# Two Helices and a Loop: Reading a Binder Interface on an M4 Peptidase Domain

## The surface being covered

The binder covers a patch formed by two neighbouring helices of the target and the short loop that follows the second. The target is the Peptidase M4 C-terminal domain-containing protein from Burkholderia ubonensis; the M4 family includes the zinc-dependent protease thermolysin. Every structure and every binding effect described here is computed, not measured, so real binding remains unknown.

Target sequence: MEGRRSSTAYNESTSDIFGTLVKYYANNPKDPGNYVIGARVINGGLRKMYKQDLDGRSYSCYPSGGFSWWNPRHDPHYTSGVGNRFFYLLSEGPVVPATDTGLSRSQLVCNGDTSFSGLGRDKAGKIWYRTLTVYLTAGSSYPNARRASIQAANDLYGVNSVESATVARAWSAAGVN

Starting binder, a 66-residue minibinder: MKTETQFIAALQYASAVAASSDADLLEDIGNDAREFIKEVDPDSPNYKKLIKKADRLLKRAEELRQ

The two are predicted to dock like this:
């Protein structure tokens, strides 16, 4: 039963986000930072945060009507792709990774918005940390997380800041309006 | 009270930030962790671990500002 609480979409994304930030902060040349979860476990990795739907099961775009706890296709390990894409876009922007040049910028966004810049990992991590620790609860949805993360960016950088606007654009580009 | 998942996530990020050399970031995250701890069940097995991590971030931030 307790594993069902992680059916809220943001919990699995949070694990991937902070795991990725740990790799970047460690700055180990033998394990360089990237946005590919499980890259050293299997060929090609388990999940690409910027386009997790490439695994054939995950969602990179928040669907019309949202996610439902009773739907087995909406397991948090698959729906985490929306939160993962949001974070990638917030941090890096709609930038094709150098290690994945077969993708286009349009494939990294759900709404065609490829014209914004990311805030970088320090600001993106700080925003998500505050969102999680101050505003989110166990039952929070992605729309809740959008509102909460905009408020977190306002707290840190100001109402109407570039940071707050970028949070909103990154969510919209992940399909959360 | 915050959930165990939020507490674990806070520990993971605090640990990641401890490697940073950005004093302002370390201080901000450490202070946010201290506020989070006020809402954590004091009987949680990770309660003291989070206190220690927050204190380490704040101490590290002070060291970087010398």
């Amino acid at each position: 039963m307790e594993g069902r609480r992680s059916s809220t979409a943001y919990n699995e994304s949070t694990s991937d986000i902070f795991g990725t930030l740990v790799k970047y902060y460690a700055n180990n040349p033998k394990d360089p930072g990237n946005y590919v979860i499980g890259a050293r476990v299997i060929n090609g990795g388990l999940r690409k945060m910027y386009k997790q739907d490439l695994d054939g099961r995950s969602y990179s775009c928040y669907p019309s009507g949202g996610f439902s706890w009773w739907n087995p296709r909406h397991d948090p390990h698959y729906t985490s792709g929306v939160g993962n894409r949001f974070f990638y876009l917030l941090s890096e922007g709609p930038v094709v990774p150098a290690t994945d040049t077969g993708l286009s910028r349009s494939q990294l966004v759900c709404n065609g918005d490829t014209s914004f810049s990311g805030l970088g990992r320090d600001k993106a991590g700080k925003i998500w940390y505050r969102t999680l620790t101050v505003y989110l609860t166990a039952g929070s949805s992605y729309p809740n997380a959008r509102r909460a993360s905009i408020q977190a960016a306002n707290d840190l950088y100001g109402v109407n800041s570039v940071e707050s606007a970028t949070v909103a654009r990154a969510w919209s580009a992940a399909g959360v309006n | 009270m915050k959930t165990e998942t939020q507490f674990i996530a806070a520990l993971q990020y605090a640990s990641a930030v401890a490697a940073s050399s950005d004093a302002d970031l370390l201080e901000d995250i450490g202070n946010d962790a201290r506020e989070f701890i006020k809402e954590v069940d004091p009987d949680s097995p990770n309660y003291k671990k989070l206190i220690k991590k927050a204190d380490r971030l704040l101490k590290r931030a002070e060291e970087l500002r010398q």

The target's first helix offers Asn11, Phe18, Leu21 and Val22, a mostly nonpolar strip. Its second offers Lys126, Tyr129, Arg130 and Thr133, mixing charge, an aromatic ring and polar groups. In the starting model, binder helix 1 lies against both. Binder Tyr13 is central, touching target Phe18, Leu21, Gly125 and Tyr129 while its side chain hydrogen-bonds to the backbone of Lys126. Binder helix 2 covers Lys126 and Tyr129, with Asp28 and Asp32 forming salt bridges to Lys126 and Arg130.

Each mutant below is compared with the best design so far, which changes only when a mutant is predicted to improve on it.

## The turn after helix 1

If it isn't too much trouble, could you say whether S20W is likely to hurt the interaction with the target?

Result: Yes, it is predicted to hurt it badly, so the starting design stays. Binder Ser20 sits in the loop after helix 1 and has no steady target contact. With Trp20, the model finds no placement it can trust, so no new contacts can be read. Tryptophan's much greater bulk may disturb the fit here.

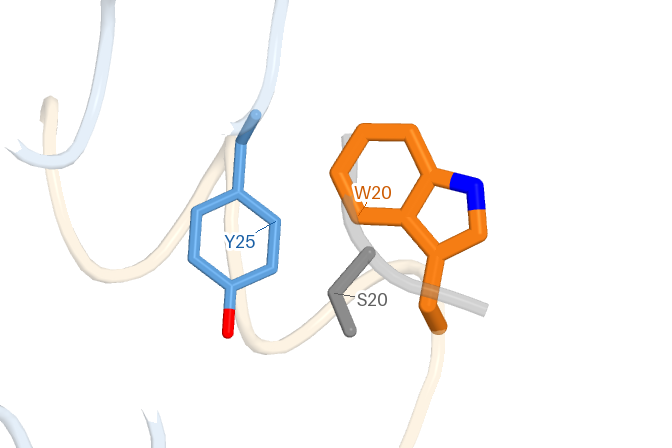
Close-up of S20W near target Tyr25, with the old side chain in gray, the new one in orange and the target's residue in blue. Dashes in these pictures mark polar contacts in a single prediction; the description keeps to bonds found in a majority of the models.

## The small residues of helix 1

Is the A9F/A10N mutant a stronger binder?

Result: No, it is predicted to be a much weaker one, and the starting design stays. Both positions are on helix 1, where binder Ala9 rests on target Phe18 and Ala10 on target Tyr129. The mutant's placement is too uncertain to show what replaces those contacts. Phenylalanine may be too large for the space alanine fills, but the pair cannot be separated.

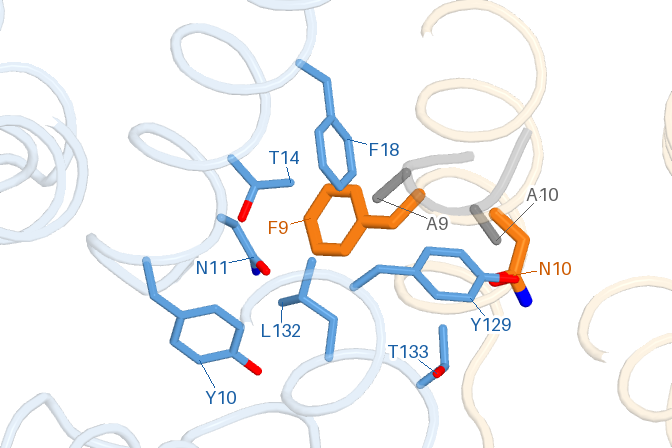
Close-up of A9F and A10N, with target residues including Phe18, Tyr129 and Thr133.

Any binding penalty from A16S/D22A?

Result: Yes, a large one is predicted, and the starting design stays. Binder Ala16, on helix 1, lies against target Val22, while Asp22, in the following loop, sits near target Asp122, a pairing of like charges. The mutant has no reliable pose. Serine's polarity may suit nonpolar Val22 less well, though D22A could also contribute.

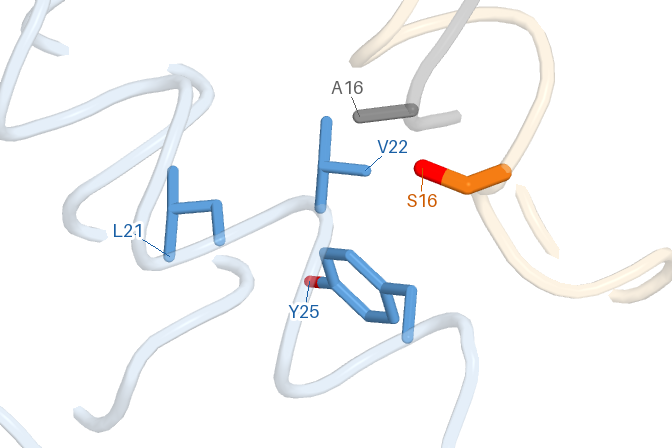
Close-up of A16S, with target Leu21, Val22 and Tyr25.

## Side chains without target contacts

Would the F7I/I51M mutant be preferred over the best design so far for engaging the target?

Result: Yes, it is predicted to bind far better, and both mutations are carried forward. Position 7 is on helix 1 and position 51 on helix 3; neither has a steady target contact before or after. Elsewhere, binder Gln12 now meets target Phe18 and Ala16 reaches Leu21. In exchange, Gln6 loses contact with Leu132, Ala9 with Phe18, and Asp28 its packing against Lys126. These modest swaps do not explain so large a gain, nor show which mutation matters.

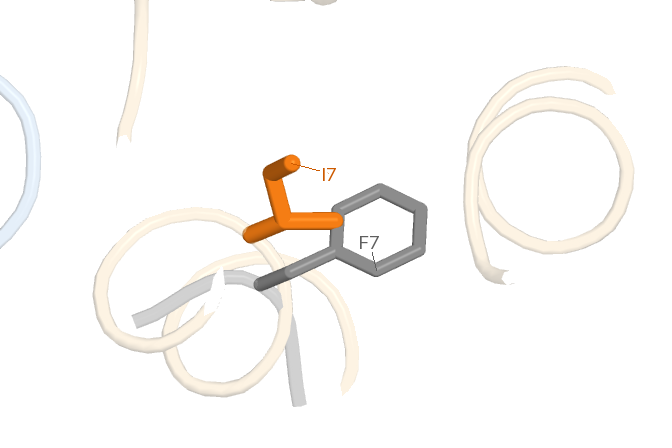
Close-up of F7I, with no target residue close enough to be drawn.

## The tyrosine at the centre

Please excuse the basic question, but what does Y13R/L25A do to affinity for the target?

Result: It is predicted to reduce it greatly, so the F7I/I51M design stays. Binder Tyr13 keeps its central contacts and its hydrogen bond to the backbone of Lys126, while Leu25, on helix 2, touches target Tyr25 and Lys126. The mutant gives no dependable placement. Arginine would bring positive charge near positively charged Lys126, a likely handicap, but the loss of Leu25 may matter too.

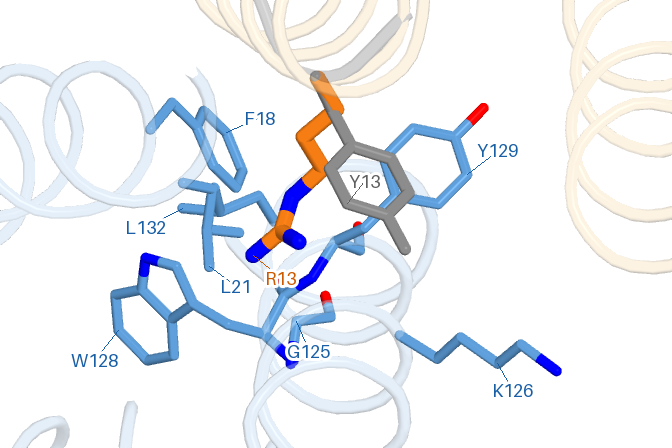
Close-up of Y13R, the variant laid onto the earlier design's pose, with target residues including Phe18, Lys126 and Tyr129.

Could you also say whether Q12D/Y13I is likely to hurt the interaction?

Result: Yes, severe harm is predicted, and the best design so far is unchanged. These neighbours share helix 1: binder Gln12 touches target Phe18, and Tyr13 spans both target helices. No interface can be read with confidence for the mutant. Isoleucine lacks the hydroxyl of tyrosine and so probably cannot replace its hydrogen bond, though Q12D may share the blame.

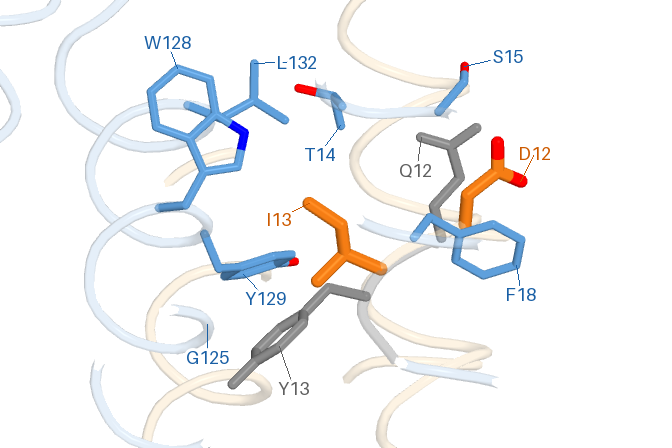
Close-up of Y13I and Q12D, with target residues including Phe18, Gly125 and Tyr129.

Is the Q6V/Y13W mutant a stronger binder?

Result: No, the prediction is a far weaker binder, and nothing is carried forward. On helix 1, the side chain of binder Gln6 hydrogen-bonds to the backbone of target Leu136, while Tyr13 makes its usual contacts. The mutant's pose is unresolved. Valine's nonpolar side chain cannot make a hydrogen bond like glutamine's, which may be part of the problem; the effect of Y13W is not isolated.

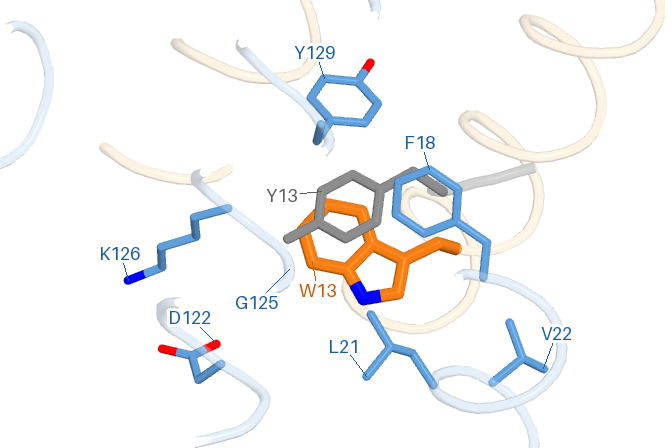
Close-up of Y13W, with target residues including Phe18, Leu21, Lys126 and Tyr129.

## The binder's leading end

Any binding penalty from K2N?

Result: None is predicted, and no bonus either; the best design so far stays. Binder Lys2, in the loop before helix 1, loses its side-chain hydrogen bond to the backbone of target Thr133, and Asn2 finds no steady partner. The binder shifts. Gln6 now touches and hydrogen-bonds to target Asn11, and the backbone of Ala10 bonds to Tyr129. Gone are Gln6's bond to Leu136, Gln12's contact with Phe18 and Tyr13's bond to Lys126. The gains and losses may roughly cancel.

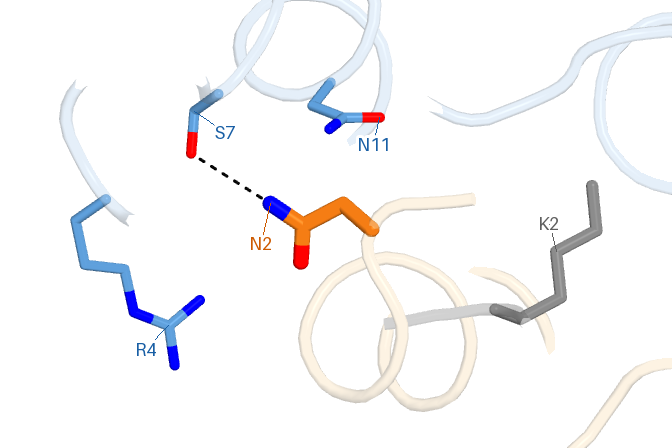
Close-up of K2N, the old binder laid onto the new pose, with target Arg4, Ser7 and Asn11.

## Around position 10

Would the A10Y/S20N mutant be preferred over the best design so far for engaging the target?

Result: No; neither is predicted to bind better, and the design stays as it was. Binder Ala10 only grazes target Tyr129 and Thr133, whereas Tyr10 lies firmly against Tyr129. At position 20, serine and asparagine both touch target Tyr25. Binder Gln6 also gains contact with Thr133, and Asp32 a hydrogen bond to Tyr129. Why these additions bring no predicted gain is not clear from the contacts.

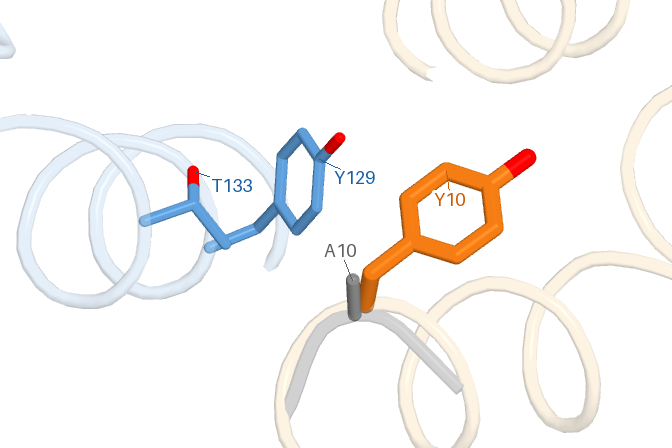
Close-up of A10Y, with target Tyr129 and Thr133.

What does T5D/Y13P do to affinity for the target?

Result: It is predicted to lower it greatly, so the best design so far remains. At the start of helix 1, binder Thr5 has a faint contact with target Asn11, which Asp5 loses. Pro13 still touches Phe18 and Tyr129 but gives up Leu21, Gly125 and the bond to Lys126. The pose moves, and Lys2 loses its bond to Thr133. Proline tends to disrupt helices, a plausible cause, though T5D is not ruled out.

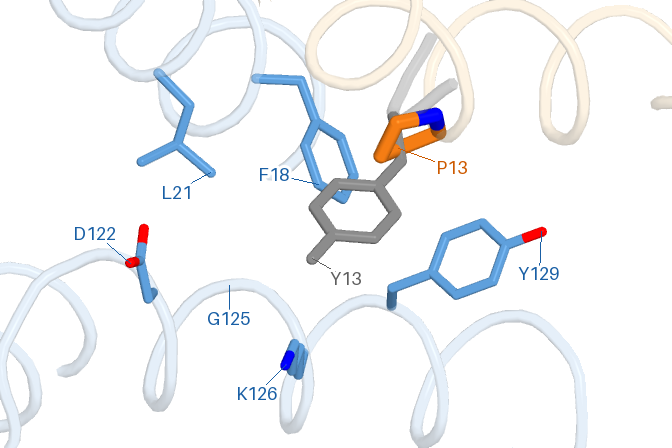
Close-up of Y13P, with target residues including Phe18, Leu21, Lys126 and Tyr129.

Is A10T/F36Y likely to hurt the interaction?

Result: Yes, it is predicted to weaken binding, though less drastically than a collapse, and it is not adopted. Binder Thr10 rests on target Tyr129, and position 36, on helix 2, touches Thr133 as either phenylalanine or tyrosine. Val17 gains contact with target Tyr25, and Asp32 a salt bridge with Arg130. Against that, Lys2 and Gln6 lose their hydrogen bonds to the backbones of Thr133 and Leu136, and Ala19 leaves Tyr25. Those lost bonds may outweigh the gains.

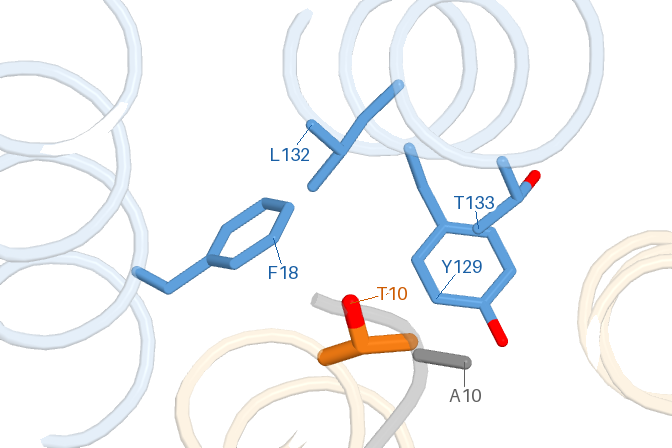
Close-up of A10T, with target Phe18, Tyr129, Leu132 and Thr133.

## Helix 2 beside Tyr129

Is the A33L mutant a stronger binder?

Result: Yes, it is predicted to be stronger, and Leu33 is carried forward. This helix 2 position makes only glancing contact with target Tyr129 before and after the mutation. Elsewhere, binder Gln6 gains contact with Thr133. The mutation acts alone, so the predicted gain belongs to it, but such small contact changes do not really explain it.

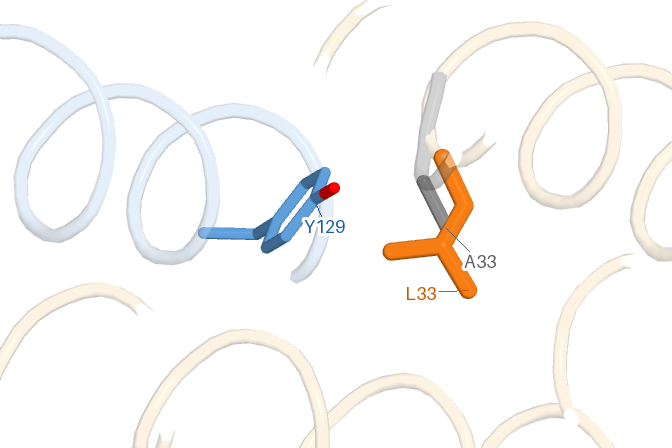
Close-up of A33L, with target Tyr129.

## Helix 1 and the turn, revisited

Any binding penalty from A10V/D22L?

Result: Yes, a heavy one is predicted, and the A33L design stays. Binder Ala10 lightly touches target Tyr129 and Thr133; Asp22 lies near like-charged Asp122. The mutant yields no trustworthy pose. Leucine removes the charge clash but offers target Asp122 no polar partner, which may limit any benefit. A10V may be equally responsible.

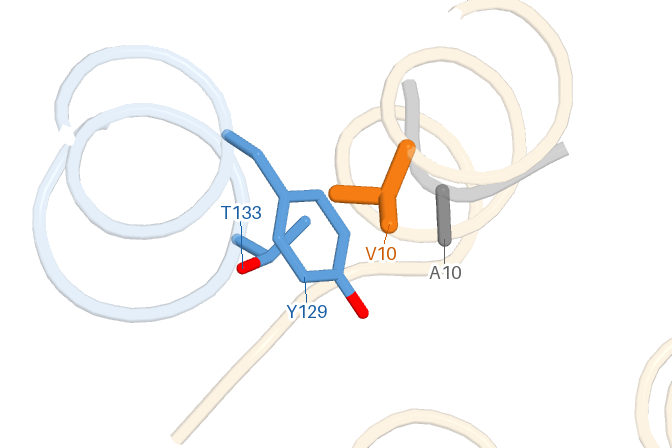
Close-up of A10V, the variant laid onto the earlier design's pose, with target Tyr129 and Thr133.

Would the A16L mutant be preferred over the best design so far?

Result: No, the existing design is predicted to bind far better. Binder Ala16 touches target Leu21 and Val22; Leu16 touches those plus Phe18 and Tyr25. Leu25 also gains contact with Lys126, but Gln6 loses its bond to Leu136 and Ala19 its contact with Ala26. The larger side chain may crowd this site, so more contact need not mean a better fit.

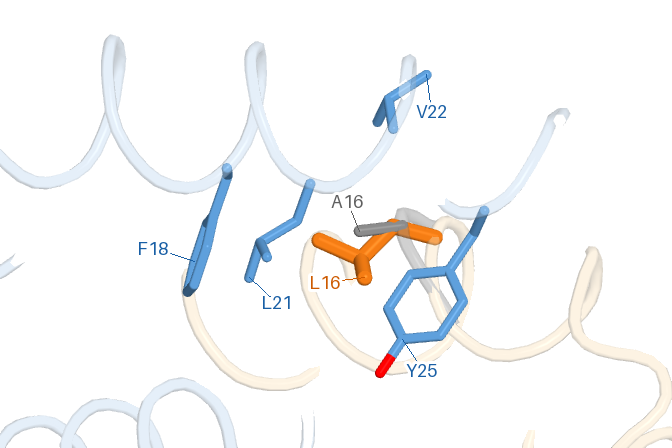
Close-up of A16L, with target Phe18, Leu21, Val22 and Tyr25.

What does D22N/K53Y do to affinity for the target?

Result: It is predicted to raise it, and both mutations are carried forward. In the loop, binder Asp22 faces like-charged target Asp122; Asn22 hydrogen-bonds to it instead. Position 53, on helix 3, has no steady target contact either way. Leu25 gains contact with Lys126, while Ala19 loses Ala26. Swapping repulsion for a hydrogen bond is a likely benefit, though K53Y's share is unknown.

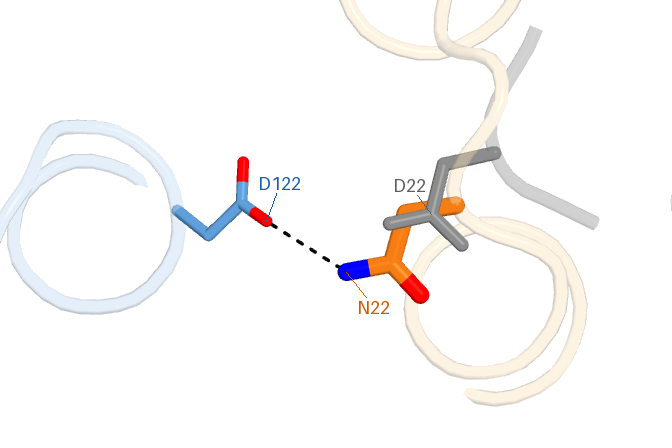
Close-up of D22N, with target Asp122.

## Across both binder helices

Is S15D/I29H likely to hurt the interaction?

Result: No, binding is predicted to stay about the same, and the D22N/K53Y design stands. On helix 1, position 15 skims target Val22 as serine or aspartate. On helix 2, position 29 touches Tyr129 as isoleucine or histidine. Ala10 gains contact with Tyr129 and Gln12 a hydrogen bond to target Ser15, while Asp32 loses its contact and hydrogen bond with Tyr129. These exchanges may offset one another.

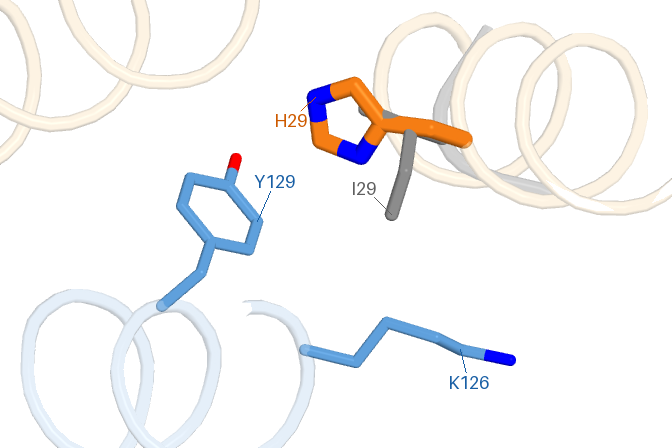
Close-up of I29H, with target Lys126 and Tyr129.

Is the T5I/A10D mutant a stronger binder?

Result: No, it is predicted to be far weaker, and it is set aside. Binder Ile5 lightly meets target Ser6 and Asn11, and Asp10 touches and hydrogen-bonds to Tyr129. Yet Asp32 loses its own contact and bond with Tyr129, and Phe36 moves from Thr133 to Tyr129 and Val134. One new polar bond may simply replace another, which leaves the size of the drop unexplained.

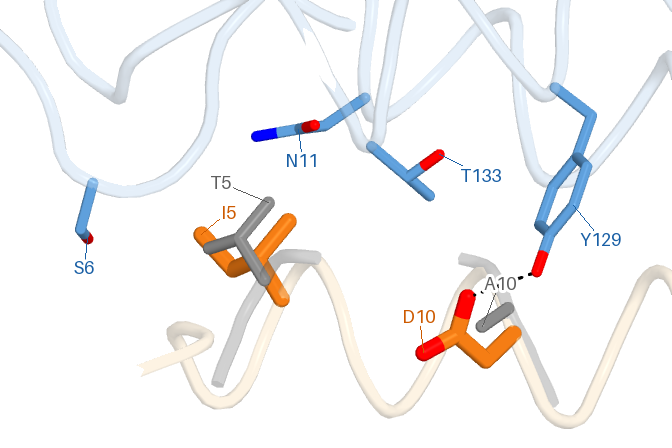
Close-up of A10D and T5I, with target Ser6, Asn11, Tyr129 and Thr133.

Any binding penalty from Q6M?

Result: Yes, a large one is predicted, and the best design so far is kept. Binder Gln6, on helix 1, touches Thr133 and hydrogen-bonds to the backbones of Thr133 and Leu136. Met6 instead touches target Tyr10, Leu132, Leu136 and Thr137. The pose shifts: Lys2 bonds to the backbones of Leu132 and Leu136, and Ala10's backbone to Tyr129, but Ala9 leaves Leu132, Ala16 leaves Leu21 and Tyr13 loses its bond to Lys126. Methionine's nonpolar side chain probably cannot replace glutamine's hydrogen bonds.

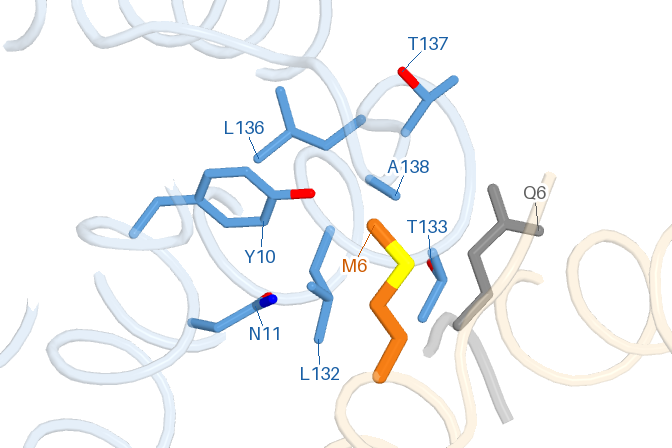
Close-up of Q6M, with target residues including Tyr10, Leu132, Thr133 and Leu136.

## The finished interface

The best design overall carries F7I, I51M, A33L, D22N and K53Y, and is predicted to bind far better than the starting design.

Final binder sequence: MKTETQIIAALQYASAVAASSNADLLEDIGNDLREFIKEVDPDSPNYKKLMKYADRLLKRAEELRQ

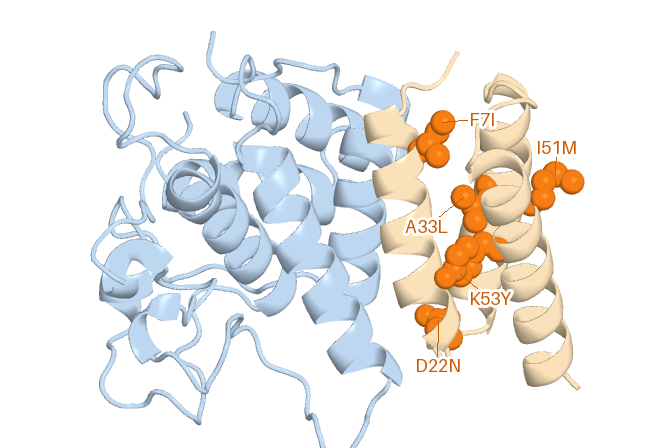
The whole final complex, with the target in pale blue, the binder in pale orange and the side chains that differ from the start as orange spheres.

## What this target wants from a binder

The predictions favor tyrosine at binder position 13, bridging target Phe18, Leu21 and Tyr129 while bonding to the backbone of Lys126. Arginine, isoleucine, tryptophan and proline all fare far worse there, though always alongside a second mutation. Position 6 favors a polar side chain that can bond to the backbones of Thr133 and Leu136; methionine alone is costly.

Position 16 favors small alanine against Leu21 and Val22: leucine alone is harmful, and serine fares badly in a pair. Position 10 is best left as alanine. Tyrosine is tolerated in a pair, while pairs with asparagine, threonine, valine or aspartate do worse.

Near target Asp122, position 22 seems to want a neutral side chain that can hydrogen-bond. Asparagine appears in an improved pair, alanine and leucine in poor ones, so losing the charge may not be enough. At position 20, avoid tryptophan; serine and asparagine both seem acceptable.

On helix 2, leucine at position 33 is favored, and the final model keeps Asp28 paired with Lys126, Asp32 with Tyr129, and Leu25 against Tyr25 and Lys126. Lys2 looks replaceable. Finally, positions 7 and 51 deserve attention despite touching nothing on the target, since changing them together brings a large predicted gain.